User: The target is an HxlR family transcriptional regulator from Streptomyces.

Target sequence: MASRRTQDTNVCGVTAAISVIDGKWKTWLLWLLESGPRRPGELRRELPGISEKVLSQALREMVEDGLVHREAHDVLPPKTVYSLTDSGRELSGLLGPLSDWGHRRLDRLAEARTAS

Starting nanobody, numbered sequentially along the chain: QVQLVESGGGLVQAGGSLRLSCAASGSIFIVYSQGWYRQAPGKQRELVATIYRFGSIEYADSVKGRFTISRDNAKNTVYLQMNSLKPEDTAVYYCRHVEPYGWGYKDYWGQGTQVTVSS

Predicted complex (target, then binder):
Amino acid sequence: MASRRTQDTNVCGVTAAISVIDGKWKTWLLWLLESGPRRPGELRRELPGISEKVLSQALREMVEDGLVHREAHDVLPPKTVYSLTDSGRELSGLLGPLSDWGHRRLDRLAEARTAS
Amino acid sequence: QVQLVESGGGLVQAGGSLRLSCAASGSIFIVYSQGWYRQAPGKQRELVATIYRFGSIEYADSVKGRFTISRDNAKNTVYLQMNSLKPEDTAVYYCRHVEPYGWGYKDYWGQGTQVTVSS
């Protein structure tokens, strides 16, 4: 059964892609996970200002959307590790040029503010 | 805390070449961009070249085709190869390094290295 988040059947592919990376944190999570599997505590430490609840919700949505794989071990203490799926790795790669475009724009805006 | 040290500046005749280096040390997490800016006397600091995290490169129009930015991640070093130098390239060249910080970013700047191109 597909989740509500995986039922984006709108006609525009760009809208479908944006819908799975919405919010502040999902693009950062994609890039953090590019270097390998991470535990929730490691992710939270590298995302200052994110609450445990917000991180868990973002990761849950990314698992539902097929971008992230969650591996949970039935051991004591419980161990959960997150990693990118092939789909998540592909999307992360496609976001690289967009990120660079955005940072070029931010640099130009910052230069305009300091030019006085 | 990141520290940046530029080297490779100096005096050169017009048409000559120089290679600037910027070595970064300290705790490096994620780098959004690394680049070079320059400031001539009485002028504002201006972009020369920037290399972005995912490989995009931007050059100022005035240096395109003459300057090449590159990086060596193993040495945490960014280079600027300056060919076909002109007197108008005379300036103090600053290395810039941009990292995430909280909800934004934090700039680190080197102390600068002087490049003087004589006619």

Model: Every structure and change in binding here is a prediction, not a measurement.

User: The first trial makes F29G in CDR1 and F54G in CDR2. The binder's Phe29 grazes the target's Glu46, while Phe54 rests on the target's Gly96, Ser99 and Asp100, with a backbone hydrogen bond to Asp100. Is this variant predicted to bind better?

Model: No, far worse, and no reliable pose emerges. Two glycines may remove too much packing and loosen both loops, though neither can be blamed individually. The starting design remains the reference.

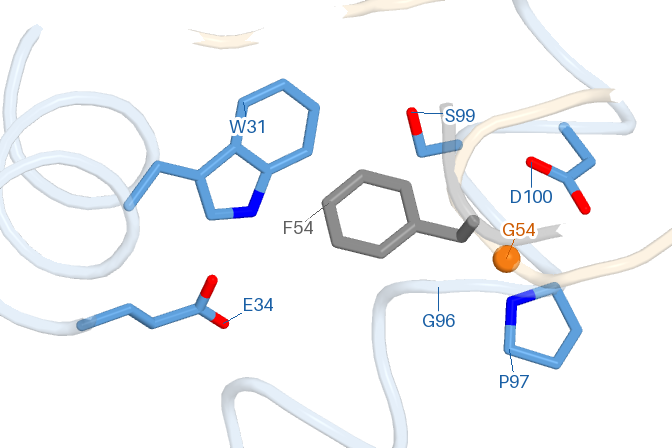
F54G near the target's Gly96, Ser99 and Asp100, with the old side chain gray, the new one orange and target residues blue. In every panel, a dashed line is a polar contact in that particular model; some don't hold up in repeat predictions, and the text doesn't count them.

User: R53H changes a CDR2 arginine that only brushes the target's Trp31 and Asp100. What is the expected consequence for binding?

Model: Greatly reduced predicted binding, with no convincing placement on the target. Such light contacts do not explain so large a loss, though a short, mostly neutral ring may be a poor substitute for arginine's reach and charge.

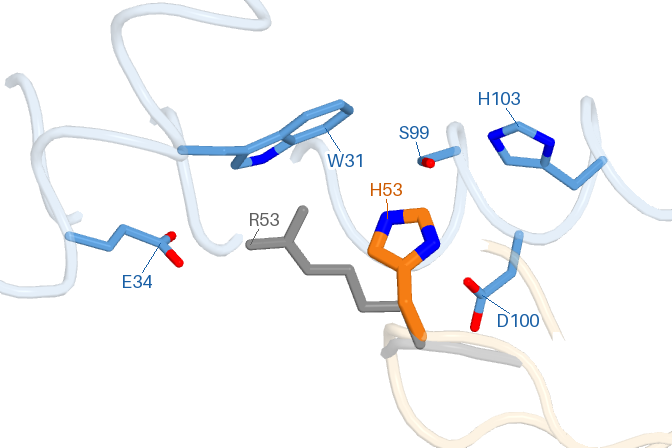
R53H laid onto the reference pose, near the target's Trp31 and Asp100.

User: F54A trims the binder's ring that lies against the target's Gly96, Ser99 and Asp100. What is the net effect?

Model: A net gain in predicted binding, making this the reference. Ala54 sits against the target's Gly96 and Pro97 and keeps the backbone bond to Asp100. The binder's Tyr32 gains a hydrogen bond to the target's Trp28 and packing on Trp31, and its Arg53 pairs with the target's Glu34, although its Trp103 leaves the target's Trp25. A methyl group probably lets CDR2 settle better against the helix.

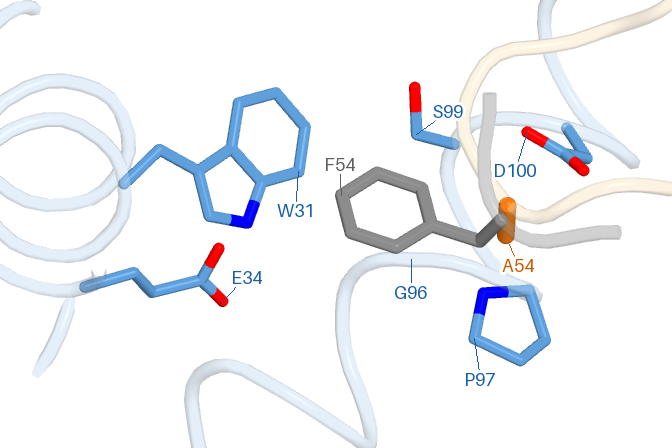
F54A beside the target's Gly96, Pro97 and Asp100.

User: A54S and G55R alter two binder residues whose backbones bond to the target's Asp100; Ala54 also touches its Gly96 and Pro97. Is this pair expected to gain affinity?

Model: No, predicted affinity falls sharply, and the pose becomes uncertain. A hydroxyl may not suit the nonpolar contact, or arginine may distort a turn that needs glycine. The pair cannot separate these possibilities.

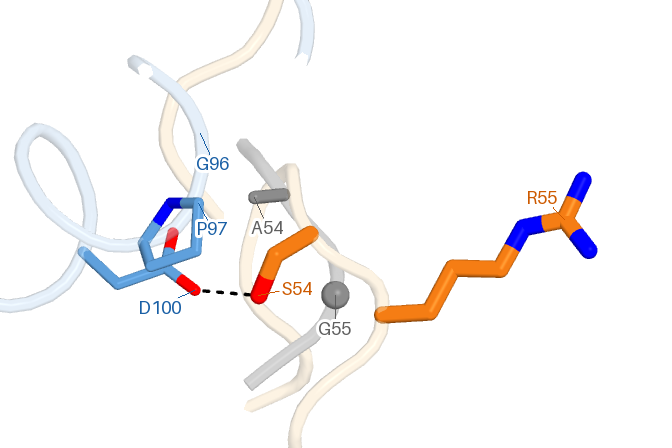
A54S and G55R near the target's Gly96, Pro97 and Asp100.

User: G102P replaces a CDR3 glycine in faint contact with the target's Lys24 and Trp28. In which direction, if any, does binding move?

Model: Downward in the prediction, so the reference stands. Pro102 packs against the target's Trp25 and Trp28, but the binder's Tyr32 loses Trp28 and Trp31, and its Arg96 loses a salt bridge to the target's Asp107. Those losses seem to outweigh the new packing.

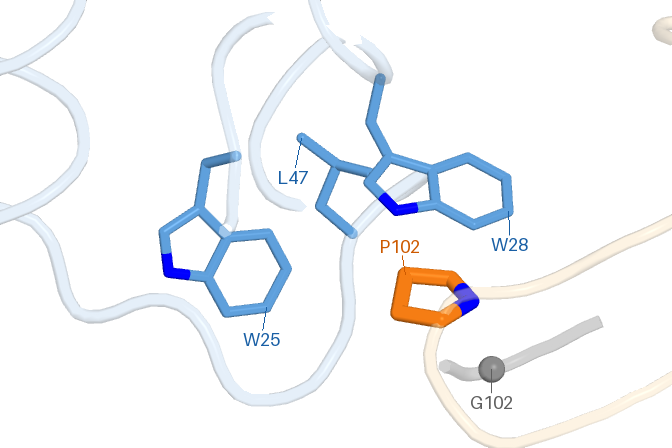
G102P near the target's Trp25, Trp28 and Leu47, with the earlier binder laid onto the new pose.

User: Now Y32K in CDR1 accompanies G102P. In the reference, Tyr32 hydrogen-bonds to the target's Trp28 and leans on Trp31 and His103, while Gly102 skims the target's Lys24 and Trp28. Is this variant predicted to be the better binder?

Model: Yes, predicted better, and both substitutions enter the reference. Lys32 lies along the target's His103 and forms a salt bridge with Asp107, while Pro102 nestles against the target's Trp25, Trp28 and Leu47. The binder's Tyr105 gains a hydrogen bond to the target's His103. Since proline alone fares worse, lysine makes the difference in this setting, probably by replacing the salt bridge that the binder's Arg96 again loses.

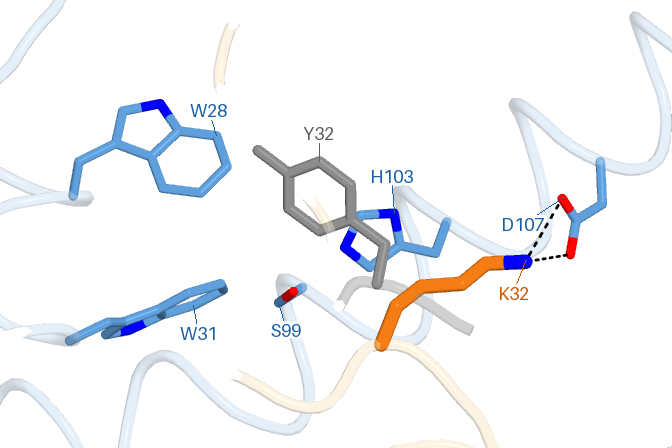
Y32K among the target's Trp28, Trp31, His103 and Asp107.

User: R53N and S56F both fall in CDR2. Arg53 pairs with the target's Glu34, both backbones bond to its Asp100, and Ser56 adds another hydrogen bond and close contact there. How would you summarise the consequence?

Model: Much weaker predicted binding, without a dependable pose. Asparagine gives up the charge, and phenylalanine swaps a hydroxyl for bulk, so either could upset the loop's hold on the target's Asp100.

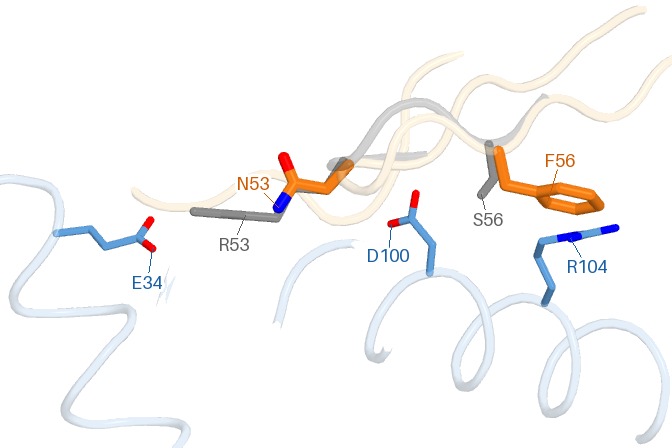
R53N and S56F laid onto the reference pose, near the target's Glu34, Asp100 and Arg104.

User: E58V removes a CDR2 glutamate that lies against the target's Arg104 and forms a salt bridge with it. What is the net effect?

Model: Essentially none is predicted, and the reference stays. Val58 hardly reaches the target's Arg104, but the binder's Ser56 picks up a hydrogen bond to it, which may compensate.

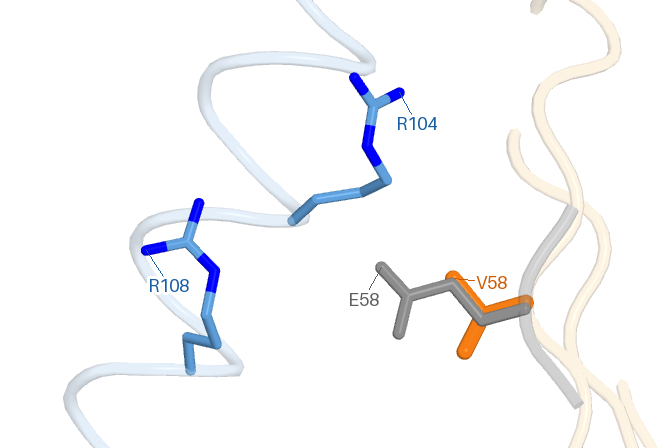
E58V near the target's Arg104 and Arg108.

User: P102R replaces the binder's proline lying against the target's Trp25, Trp28 and Leu47. Is it a gain-of-affinity substitution?

Model: No, it reduces predicted affinity. Of those three contacts, Arg102 keeps only Trp25, and it brings positive charge close to the target's Lys24. Lost packing and repulsion are the likely costs.

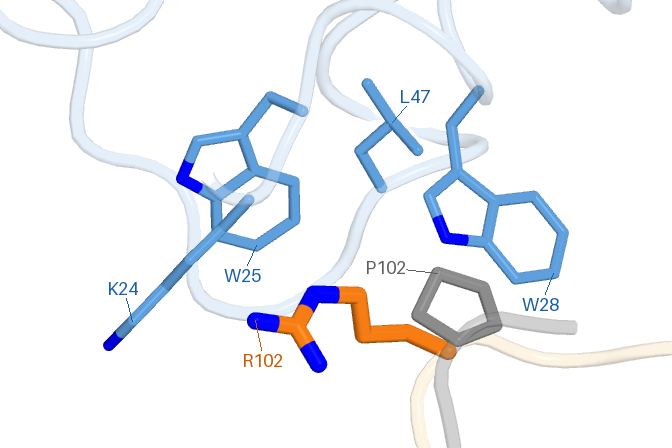
P102R among the target's Lys24, Trp25, Trp28 and Leu47.

User: W103E changes a CDR3 tryptophan resting on the target's Pro48. Which way does binding go?

Model: Neither way appreciably in the prediction, so the tryptophan stays. Glu103 merely brushes the target's Pro48 and Gly49, suggesting that this position contributes little.

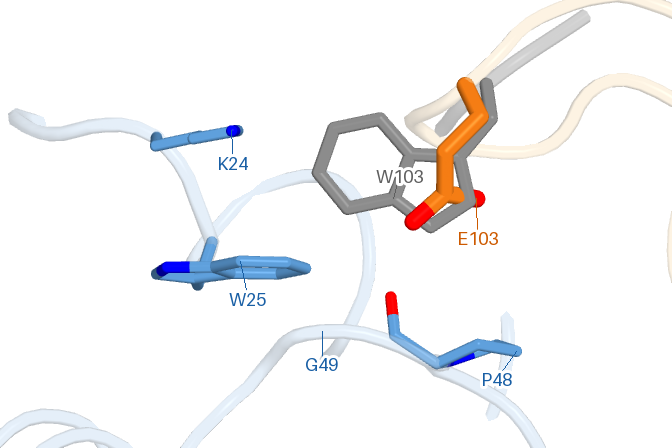
W103E near the target's Pro48 and Gly49.

User: R53Y comes with Y105L in CDR3. The binder's Arg53 engages the target's Glu34 and Asp100, and its Tyr105 packs and hydrogen-bonds with the target's His103. Is the variant predicted to bind better?

Model: No, predicted worse. Tyr53 hydrogen-bonds to the target's Glu34, touches Gly96 and retains the backbone bond to Asp100, while Leu105 finds no lasting contact. Losing the salt bridge, the His103 contact or both could be responsible.

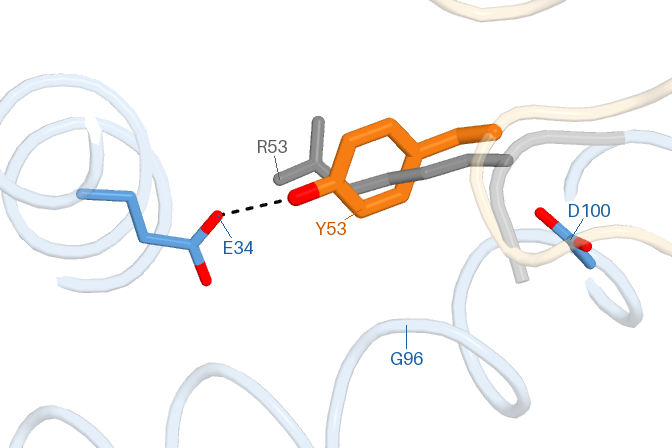
R53Y beside the target's Glu34, Gly96 and Asp100.

User: E58D shortens the binder's acid paired with the target's Arg104, and P100E replaces a CDR3 proline resting on the target's Trp28. What is the consequence for binding?

Model: Enhanced binding is predicted, and this becomes the reference. Asp58 keeps the salt bridge. The binder's Glu100 still lies on the target's Trp28 and adds packing and a hydrogen bond with His103. That added contact is a plausible source of the gain, but neither substitution is tested alone.

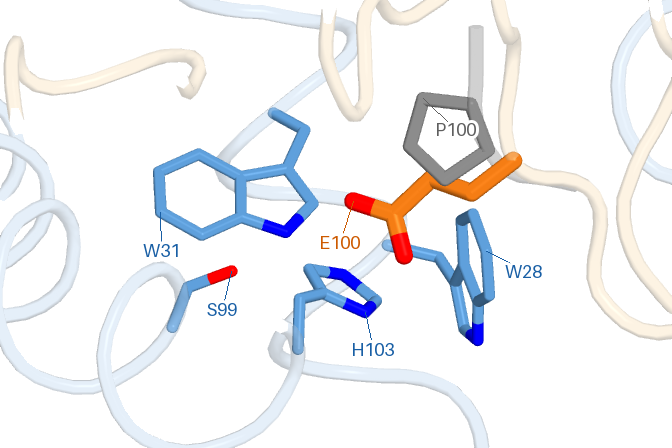
P100E beside the target's Trp28 and His103.

User: Next is R53L. In this reference, the binder's Arg53 lies against the target's Trp31, with its backbone bonded to Asp100. What is the net effect?

Model: A net loss in predicted binding. Leu53 preserves the backbone bond but not the Trp31 contact, and the binder's Ile30 slips off the target's Leu32. Arginine's long, flat-tipped side chain may suit the tryptophan better than a shorter, branched one.

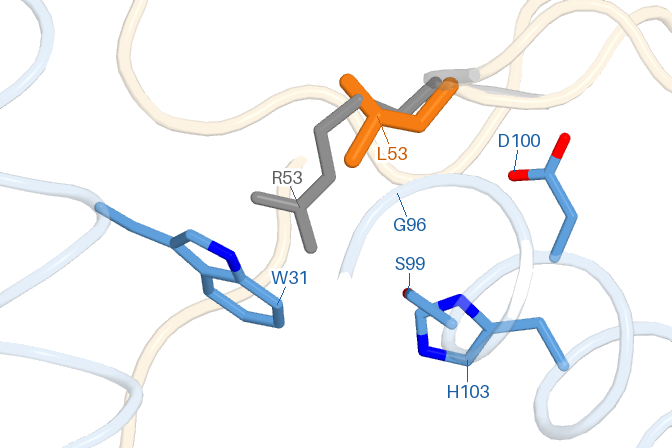
R53L near the target's Trp31 and Asp100.

User: S56L is paired with Y101V. The binder's Ser56 holds the target's Asp100 through backbone and side chain, while Tyr101 in CDR3 just grazes the target's Trp28. Does affinity improve?

Model: No, it is predicted to drop. Leu56 keeps the backbone bond and packs against the target's Asp100 and Arg104, but has no hydroxyl to offer. The binder's Asp58 switches its salt bridge from the target's Arg104 to Arg108, and Ile30 again leaves the target's Leu32. Val101 still only grazes Trp28, so position 56 is the likelier cause, though it is not isolated.

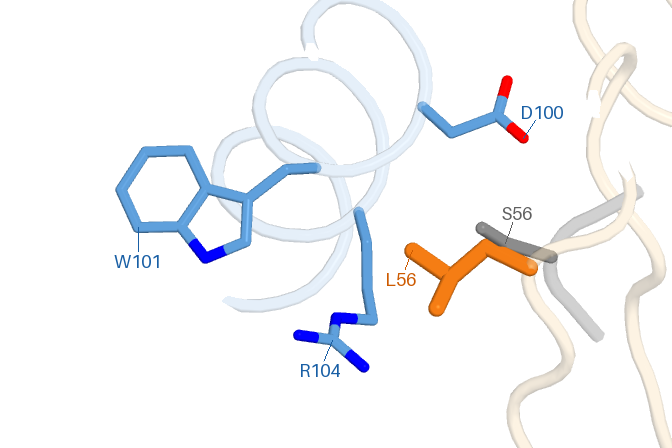
S56L near the target's Asp100 and Arg104.

User: I30N in CDR1 comes with A54E. The binder's Ile30 sits among the target's Trp28, Trp31 and Leu32, and its Ala54 meets the target's Gly96, Pro97 and Asp100. What is the direction of any change?

Model: Steeply downward in the prediction, with no trustworthy pose. Both substitutions put polar groups on nonpolar surfaces, and Glu54 would also bring negative charge near the target's Asp100. Either might be enough.

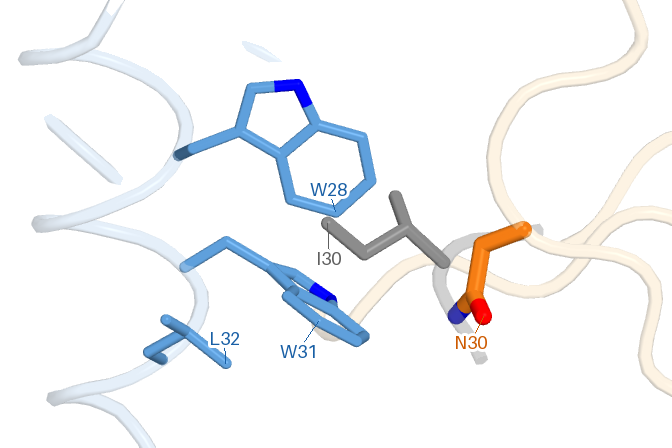
I30N beside the target's Trp28, Trp31 and Leu32.

User: R53I and D58W replace the binder's arginine on the target's Trp31 and its aspartate paired with the target's Arg104. Is this variant predicted to be the better binder?

Model: No, far worse. Ile53 retains only the backbone bond to the target's Asp100, Trp58 makes no stable contact, and the binder's Ile30 loses the target's Leu32. The pattern at position 53 resembles that of leucine, and losing the salt bridge may add to the cost.

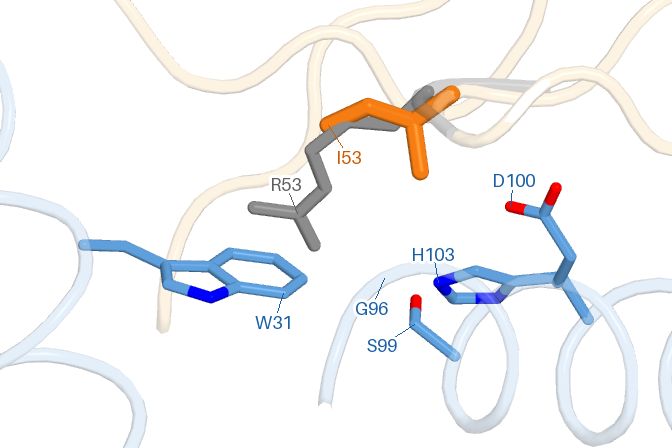
R53I near the target's Trp31 and Asp100.

User: Which design is best overall, and what does this target want from a binder?

Model: The best carries Y32K, F54A, E58D, P100E and G102P. It is predicted to bind far better than the start, with a confidently modelled interface.

Final sequence: QVQLVESGGGLVQAGGSLRLSCAASGSIFIVKSQGWYRQAPGKQRELVATIYRAGSIDYADSVKGRFTISRDNAKNTVYLQMNSLKPEDTAVYYCRHVEEYPWGYKDYWGQGTQVTVSS

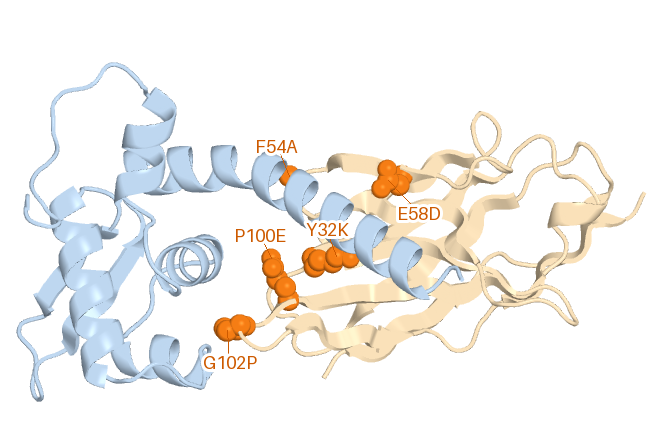
The final complex, with the target pale blue, the binder pale orange and side chains that differ from the start as orange spheres.

The predictions favor a CDR2 whose backbone, from positions 53 to 56, grips the target's Asp100. That stretch does best with arginine at 53, a small alanine at 54, glycine at 55 and serine at 56, beside a Tyr52 that contacts the target's Asp100, His103, Arg104 and Asp107.

They also favor nonpolar binder residues on the target's hydrophobic patch: Phe29 on Leu32, Ile30 on Trp28, Trp31 and Leu32, and Pro102 on Trp25, Trp28 and Leu47. The proline is favored only alongside Lys32, which pairs with the target's Asp107. The binder's Glu100 and Tyr105 hydrogen-bond to the target's His103, and its Asp58 pairs with the target's Arg104, although positions 58 and 103 of the binder each tolerate a very different residue.

The predictions argue against replacing the binder's Arg53 or placing positive charge near the target's Lys24. With less certainty, because these come from paired substitutions, they also disfavor bulk at binder positions 55 and 56 and polar side chains at 30 and 54.